Interviewer: A tryptophan, with a histidine right beside it, marks this helical site on the flagellar protein FliT from Acidobacteriota. Our starting point is a 70-residue minibinder.

The target sequence is: MSDRAVEEALDELEALLSEPLDQMDGERIGAWHLRFRAALSAAERGRGWVDLVARAHALGGRLDQVLGEAISQRDALRRELDVGGLGARALKAYRPR

The starting binder is: SEDEEAIEELKEAVAAAKSSGDIEEAFFYLFDFVISLLIPVLSDDDEDDEVIRRERRVARRLYRELESSL

Here is the predicted structure of the unmutated complex.
Amino acid sequence: MSDRAVEEALDELEALLSEPLDQMDGERIGAWHLRFRAALSAAERGRGWVDLVARAHALGGRLDQVLGEAISQRDALRRELDVGGLGARALKAYRPR
Amino acid sequence: SEDEEAIEELKEAVAAAKSSGDIEEAFFYLFDFVISLLIPVLSDDDEDDEVIRRERRVARRLYRELESSL
């Protein structure tokens, strides 16, 4: 019964992680994260628990892949700004006051 | 540092779950930790990318250790 909240949270995460990276919203994932923690806290670890753990483990692989891609994309953007000479110092110099 | 504290807390939580025989719970702690890394990256916070990469490497190592325990 209470393990259904964990199952529902995993369904939601799978949908969130299916979105293109440039459309993923950190606030939505943050809200999901709070729901997931609440679901885990209420979990009874019933008969289906092992299957839920196996499913979470599989989604963990996808999650790590998404994390790696997100880090690389953000790092590349930050380097582009620095190489282009538009760092924080350049922006401050552009604004006289 | 705060980053070293987060890593140590993760290691302690995983070790405690393993000690109590709750390998499945240890996987959920690692899963939760990786989610906490993804959120700031997607939110374009000023978090240092090298700190996040270091934390990810720790989480991946712990995942591998737990998988070998199953």
């Amino acid at each position: 019964m209470s393990d259904r909240a964990v199952e529902e949270a995993l369904d939601e995460l799978e949908a969130l992680l299916s979105e293109p990276l440039d459309q993923m919203d950190g606030e939505r994932i943050g809200a999901w994260h709070l729901r997931f923690r609440a679901a885990l806290s209420a979990a009874e670890r019933g008969r289906g628990w092992v299957d839920l753990v196996a499913r979470a483990h599989a989604l963990g692989g996808r999650l790590d892949q998404v994390l790696g891609e997100a880090i690389s994309q953000r790092d590349a953007l930050r380097r582009e700004l620095d190489v282009g000479g538009l760092g924080a110092r350049a922006l401050k110099a552009y604004r006289p006051r | 540092s705060e980053d070293e504290e987060a890593i140590e807390e993760l290691k302690e939580a995983v070790a405690a779950a393993k000690s109590s025989g709750d390998i499945e719970e240890a996987f959920f702690y690692l899963f939760d930790f990786v989610i906490s890394l993804l959120i700031p990256v997607l939110s374009d916070d000023d978090e240092d990318d090298e700190v996040i990469r270091r934390e990810r490497r720790v989480a991946r190592r712990l995942y591998r250790e737990l998988e070998s325990s199953l």

How do they fit together?

Designer: The binder's second helix lays hydrophobic side chains along the target's helices, around target Trp32 and His33. The following loop and third helix add polar contacts, including some to target Arg74 and Asp75. All structures and binding outcomes here are computed, not measured.

Interviewer: Each round compares one binder mutation with the current lead, initially the starting design. Is predicted binding gained or reduced with V58A?

Designer: Gained, and this becomes the current lead. Neither valine nor alanine at this third-helix position keeps steady contact with the target. Alanine generally favors helices, which may help, but the contacts offer no explanation.

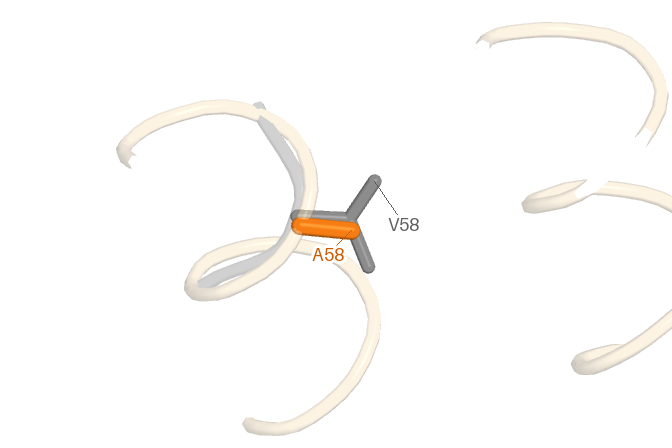
V58A has no target residue near enough to draw; close-ups show old side chains in gray, new ones in orange and target residues in blue. Throughout, dashed lines are the polar contacts of just the one model drawn; a bond that most other predictions lack is treated as absent in the text.

Interviewer: True or false: the F27L variant is predicted to bind less tightly than the current lead.

Designer: False; binding is roughly equal, so the lead stays. Leucine rests against target His57 as phenylalanine does, suggesting that this second-helix contact doesn't require an aromatic ring.

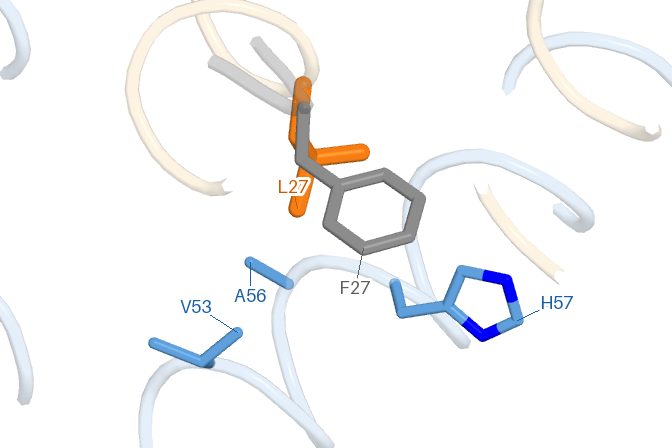
F27L with target Val53, Ala56 and His57.

Interviewer: Consider I35S. Does it raise, lower or preserve predicted binding?

Designer: It lowers it sharply. Binder Ile35, midway along the second helix, nestles against target Trp32, His33 and Leu63. With serine, no reliable binding arrangement emerges. A small polar group probably leaves that largely hydrophobic patch uncovered.

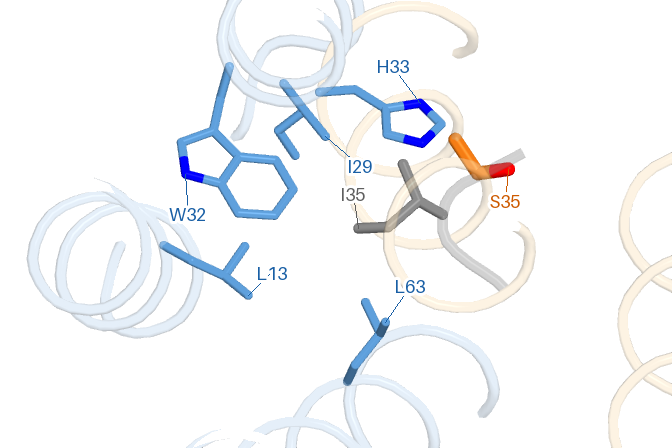
I35S with target Leu13, Ile29, Trp32, His33 and Leu63.

Interviewer: Would the E67W variant be preferred over the current lead for engaging the target?

Designer: No; neither is predicted to bind better. Near the binder's C-terminus, Glu67 hydrogen-bonds to target His57. Tryptophan instead lies against His57 and Gly60, while several distant links to target Arg74 and Arg78 are lost or rearranged. The gains and losses may cancel.

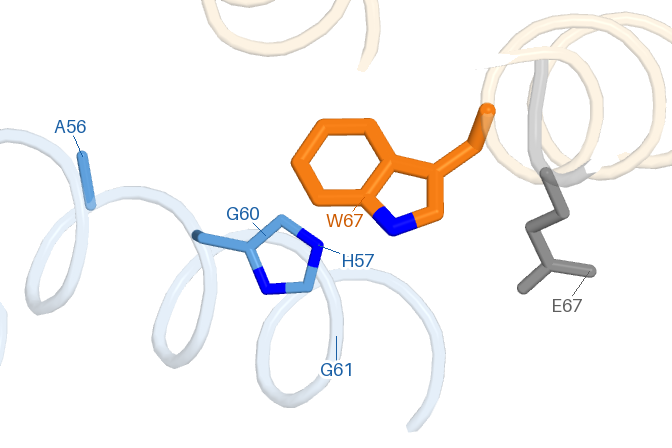
E67W with target Ala56, His57, Gly60 and Gly61.

Interviewer: Is modelled binding gained or reduced with D45P?

Designer: Reduced. Asp45, in the binder's loop, makes backbone hydrogen bonds with target Arg74 and Arg78. Proline loses them and touches target Leu91, although binder Pro40 and Asp44 pick up bonds to Arg74. Its rigid ring may reshape the loop unfavorably.

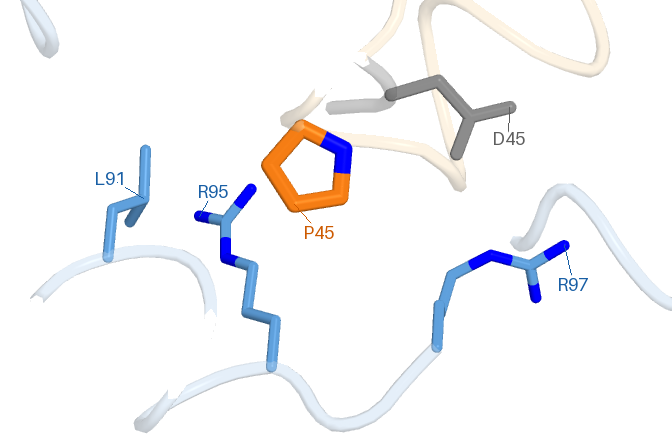
D45P with target Leu91, Arg95 and Arg97.

Interviewer: True or false: the I35H variant is expected to bind less tightly than the current lead.

Designer: True, far less tightly, and the model cannot place the binder with confidence. Histidine has more bulk than serine, yet it too fails to replace isoleucine against target Trp32, His33 and Leu63. Both results suggest a need for a nonpolar side chain of the right shape.

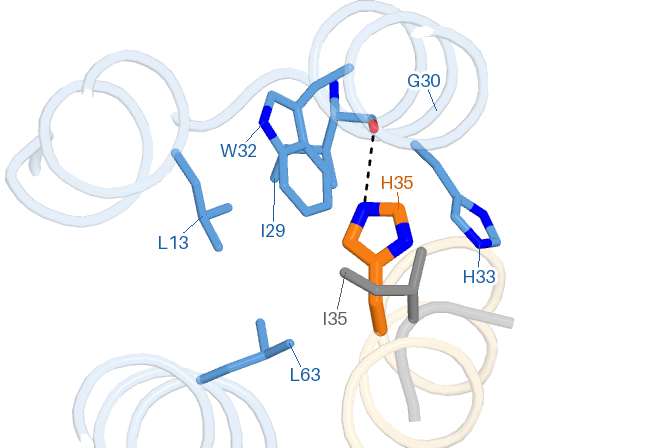
I35H with target Ile29, Trp32, His33 and Leu63.

Interviewer: Consider L38I. Does it raise, lower or preserve computed binding?

Designer: It lowers it. Both isomers contact target Val66 and Leu67 from the second helix, so the partners don't explain the drop. Isoleucine branches closer to the backbone, which may suit the helix or the local fit less well.

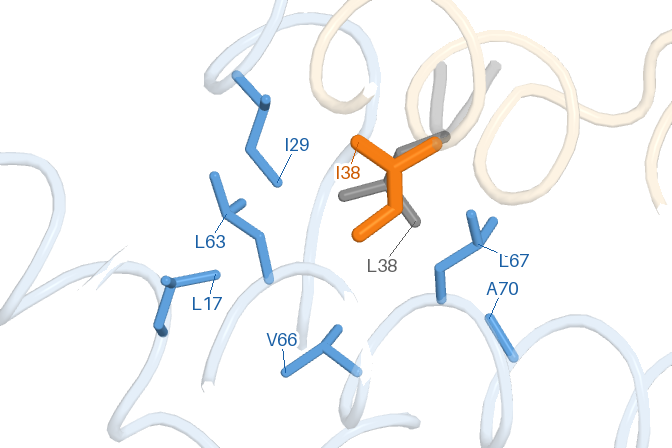
L38I with target Leu63, Val66, Leu67 and Ala70.

Interviewer: Would the F28M variant be preferred over the current lead?

Designer: No, the lead is predicted to bind better. Binder Phe28 occupies a pocket of target Phe36, Leu40, Trp49, Val53 and Ala56. Methionine no longer reaches Leu40, and binder Glu24 loses a hydrogen bond to target Trp49. A slim, flexible chain probably fills the pocket less well than a ring.

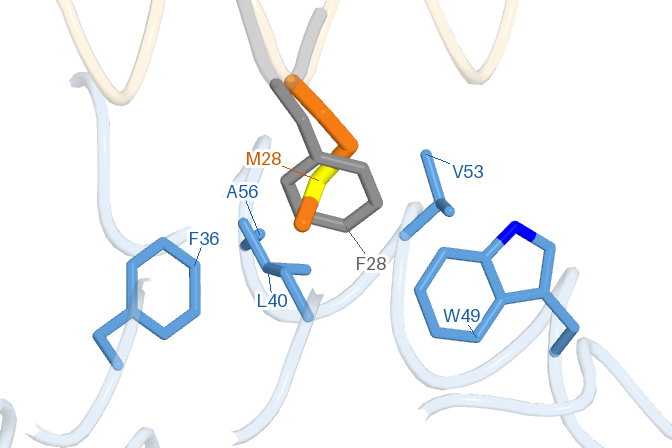
F28M with target Phe36, Leu40, Trp49, Val53 and Ala56.

Interviewer: Is predicted binding gained or reduced with E24K?

Designer: Reduced. Early in the second helix, Glu24 accepts that hydrogen bond from target Trp49 and leans on target Val53. Lysine keeps the Val53 contact, but its charged amine cannot accept the bond. A new salt bridge from binder Glu25 to target Arg45 apparently doesn't compensate.

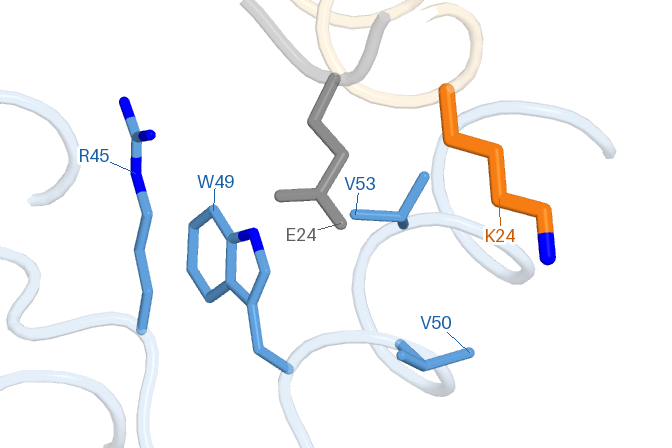
E24K with target Arg45, Trp49, Val50 and Val53.

Interviewer: True or false: the L42F variant is modelled to bind less tightly than the current lead.

Designer: True. Leu42, at the end of the binder's second helix, sits against target Met24 and Gly26. Phenylalanine keeps Met24 and reaches target Leu21, Asp25, Ile29 and Ala70, but binder Asp45 loses its backbone bonds to target Arg74 and Arg78. The ring may gain its contacts by disturbing the adjoining loop.

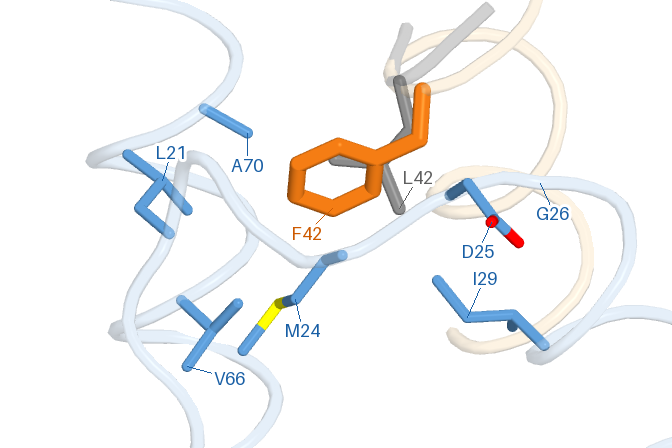
L42F with target Leu21, Met24, Asp25, Gly26, Ile29 and Ala70.

Interviewer: Consider F28W. Does it raise, lower or preserve predicted binding?

Designer: It preserves it, and the lead is unchanged. Tryptophan gives up target Val53 but retains the rest of the pocket, including Leu40, which methionine misses. This pocket seems to accept either aromatic ring.

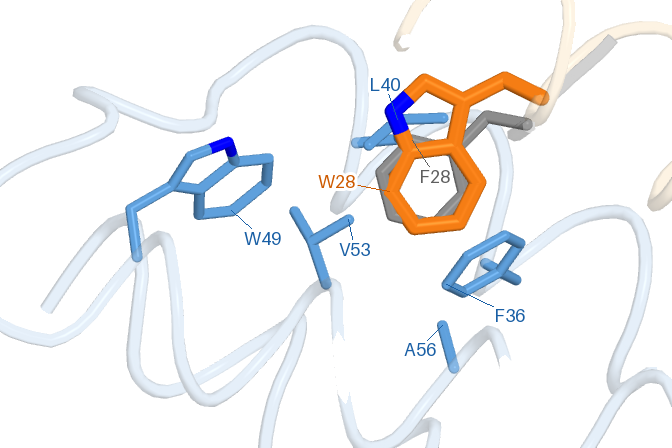
F28W with target Phe36, Leu40, Trp49, Val53 and Ala56.

Interviewer: Would the D32W variant be preferred over the current lead?

Designer: No, the lead is predicted to bind far better. Binder Asp32 hydrogen-bonds to target His33, near target Arg37, its salt-bridge partner in the starting design. Tryptophan yields no trustworthy complex. Lost charge, added bulk or both could be responsible.

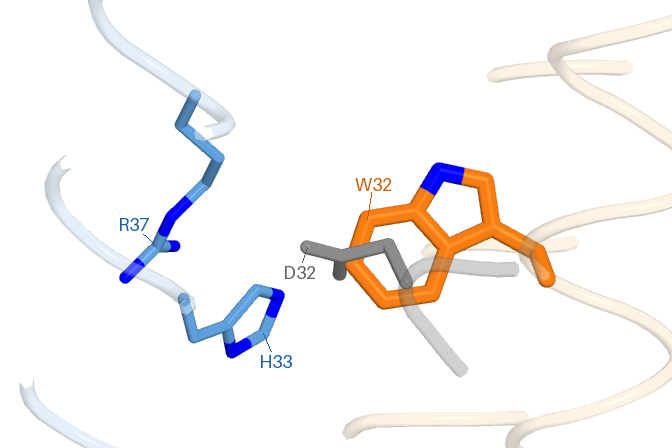
D32W with target His33 and Arg37.

Interviewer: Is computed binding gained or reduced with F31W?

Designer: Reduced. Binder Phe31 lies among target Leu13, Trp32, Phe36, Leu59, Gly60 and Leu63. Tryptophan picks up Leu10 and Ala56 but loses Leu59, Gly60 and Leu63. The larger ring seems to sit differently, so this pocket looks more selective than the one around binder Phe28.

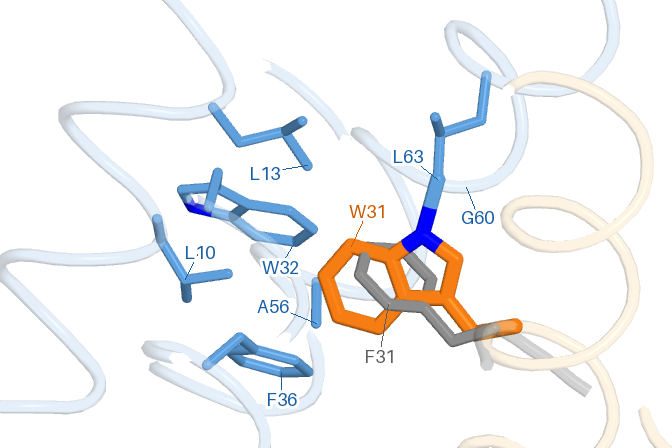
F31W with target Leu10, Leu13, Trp32, Phe36, Ala56, Gly60 and Leu63.

Interviewer: True or false: the L42W variant is predicted to bind less tightly than the current lead.

Designer: True, by a wide margin. Leucine's contacts with target Met24 and Gly26 give way to a complex too uncertain to interpret. Taken with phenylalanine, this suggests that larger rings are increasingly hard to accommodate here.

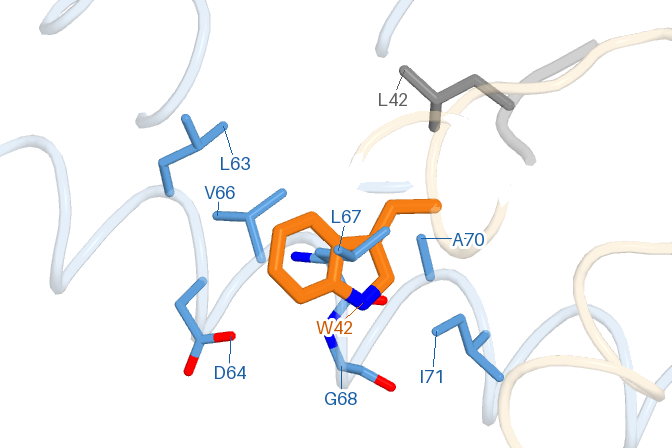
L42W with target Val66, Leu67, Ala70 and Ile71.

Interviewer: Consider D46S. Does it raise, lower or preserve modelled binding?

Designer: It lowers it. Asp46, in the binder's loop, forms a salt bridge with target Lys92. Serine instead hydrogen-bonds to target Arg74, while binder Asp45 and Glu47 lose their backbone bonds to that arginine, and Asp45 also releases target Arg78. The new bond probably cannot replace that network.

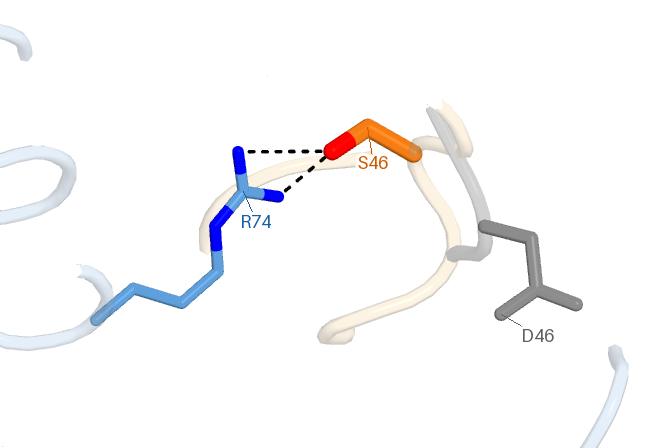
D46S with target Arg74.

Interviewer: Would the E24D variant be preferred over the current lead?

Designer: Yes, it is predicted to bind better and becomes the lead, keeping V58A. Aspartate retains both the hydrogen bond to target Trp49 and the contact with target Val53. Elsewhere, binder Tyr63 replaces Glu67 as the hydrogen-bond partner of target His57. The shorter acid may hold its position more easily, though the contacts don't settle the cause.

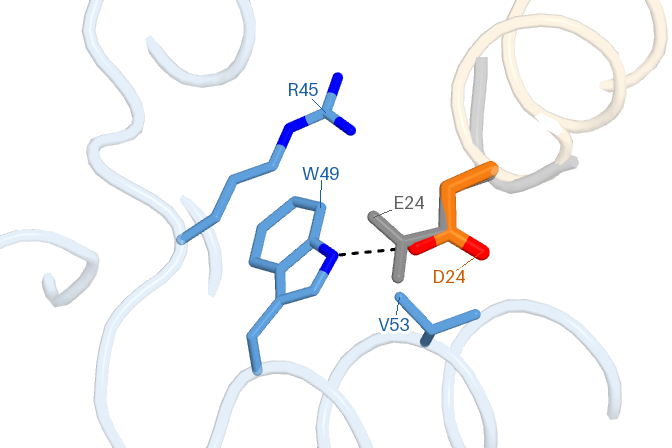
E24D with target Arg45, Trp49 and Val53.

Interviewer: Is predicted binding gained or reduced with D49S?

Designer: Gained, so D49S joins the current lead. At the start of the third helix, binder Asp49 forms salt bridges with target Arg74 and Arg78 but sits near the like-charged target Asp75. Neutral serine hydrogen-bonds to both Arg74 and Asp75. Exchanging repulsion for a bond plausibly outweighs the lost bridges and binder Val41's lost contact with Arg74.

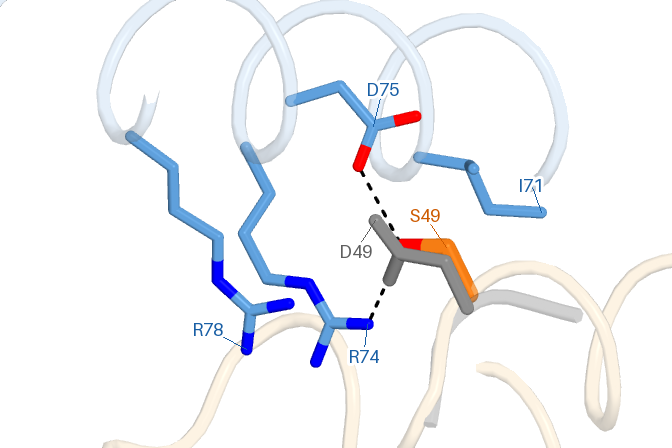
D49S with target Ile71, Arg74, Asp75 and Arg78.

Interviewer: True or false: the V41A variant is expected to bind less tightly than the current lead.

Designer: True. Late in the second helix, Val41 presses against target Ala70 and Ile71. Alanine only grazes target Leu67, Ala70 and Arg74, so it is probably too short to maintain the hydrophobic packing.

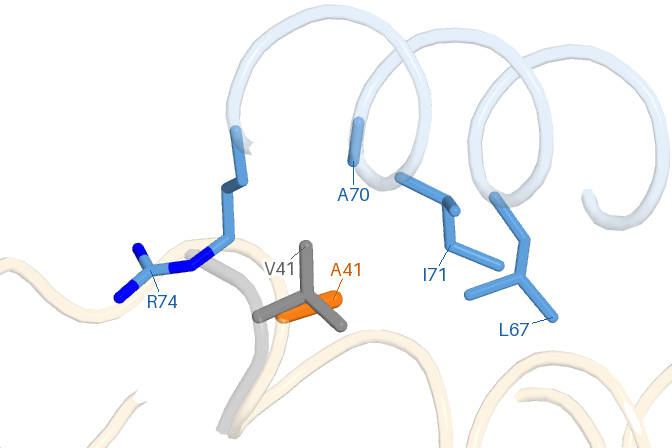
V41A with target Leu67, Ala70, Ile71 and Arg74.

Interviewer: Consider V34T. Does it raise, lower or preserve predicted binding?

Designer: It preserves it, and the lead stands. Threonine is shaped much like valine and keeps the second helix's contact with target Leu63. Shape may matter more here than being wholly nonpolar.

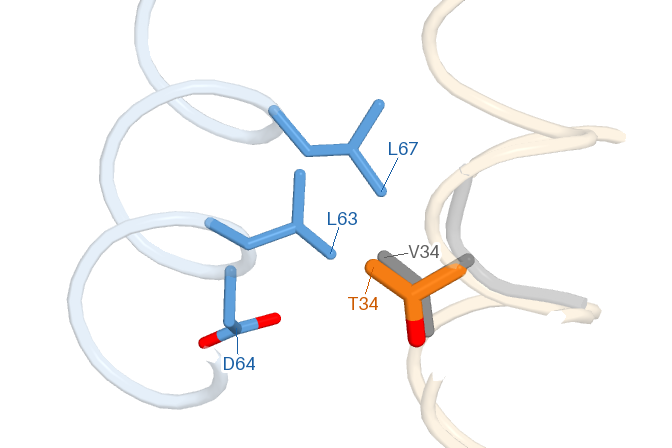
V34T with target Leu63, Asp64 and Leu67.

Interviewer: Which design comes out best overall?

Designer: The one carrying E24D/D49S/V58A, which is predicted to bind far better than the starting design and has a confidently modelled interface.

Its sequence is: SEDEEAIEELKEAVAAAKSSGDIDEAFFYLFDFVISLLIPVLSDDDEDSEVIRRERRAARRLYRELESSL

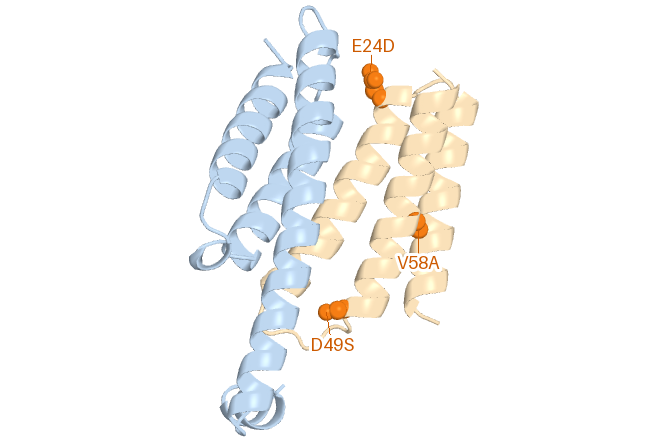
The final complex, with the target in pale blue, the binder in pale orange and the changed side chains as orange spheres.

Interviewer: What does this target want from a binder?

Designer: The predictions favor a closely fitted hydrophobic stripe on the binder's second helix. That means an aromatic ring at 28 for the pocket by target Phe36 and Trp49, phenylalanine at 31 for target Leu13 and Leu59, and isoleucine at 35 against target Trp32. Leucines at 38 and 42 and valine at 41 continue the stripe. Binder positions 27, 34 and 67 tolerate the substitutions tried, and alanine is favored at 58, away from the interface.

Around the stripe, they favor aspartate at binder 24 for target Trp49, aspartate at 32 for target His33 and Arg37, and neutral serine at 49, where target Arg74 and Asp75 present opposite charges. The binder's loop does best keeping Asp45 and Asp46.

They argue against polar side chains at binder 35, tryptophan at 31 or 32, aromatic rings at 42, shrinking 41 and a positive charge at 24. Fit and the neighboring charges appear to matter more than simply adding contacts.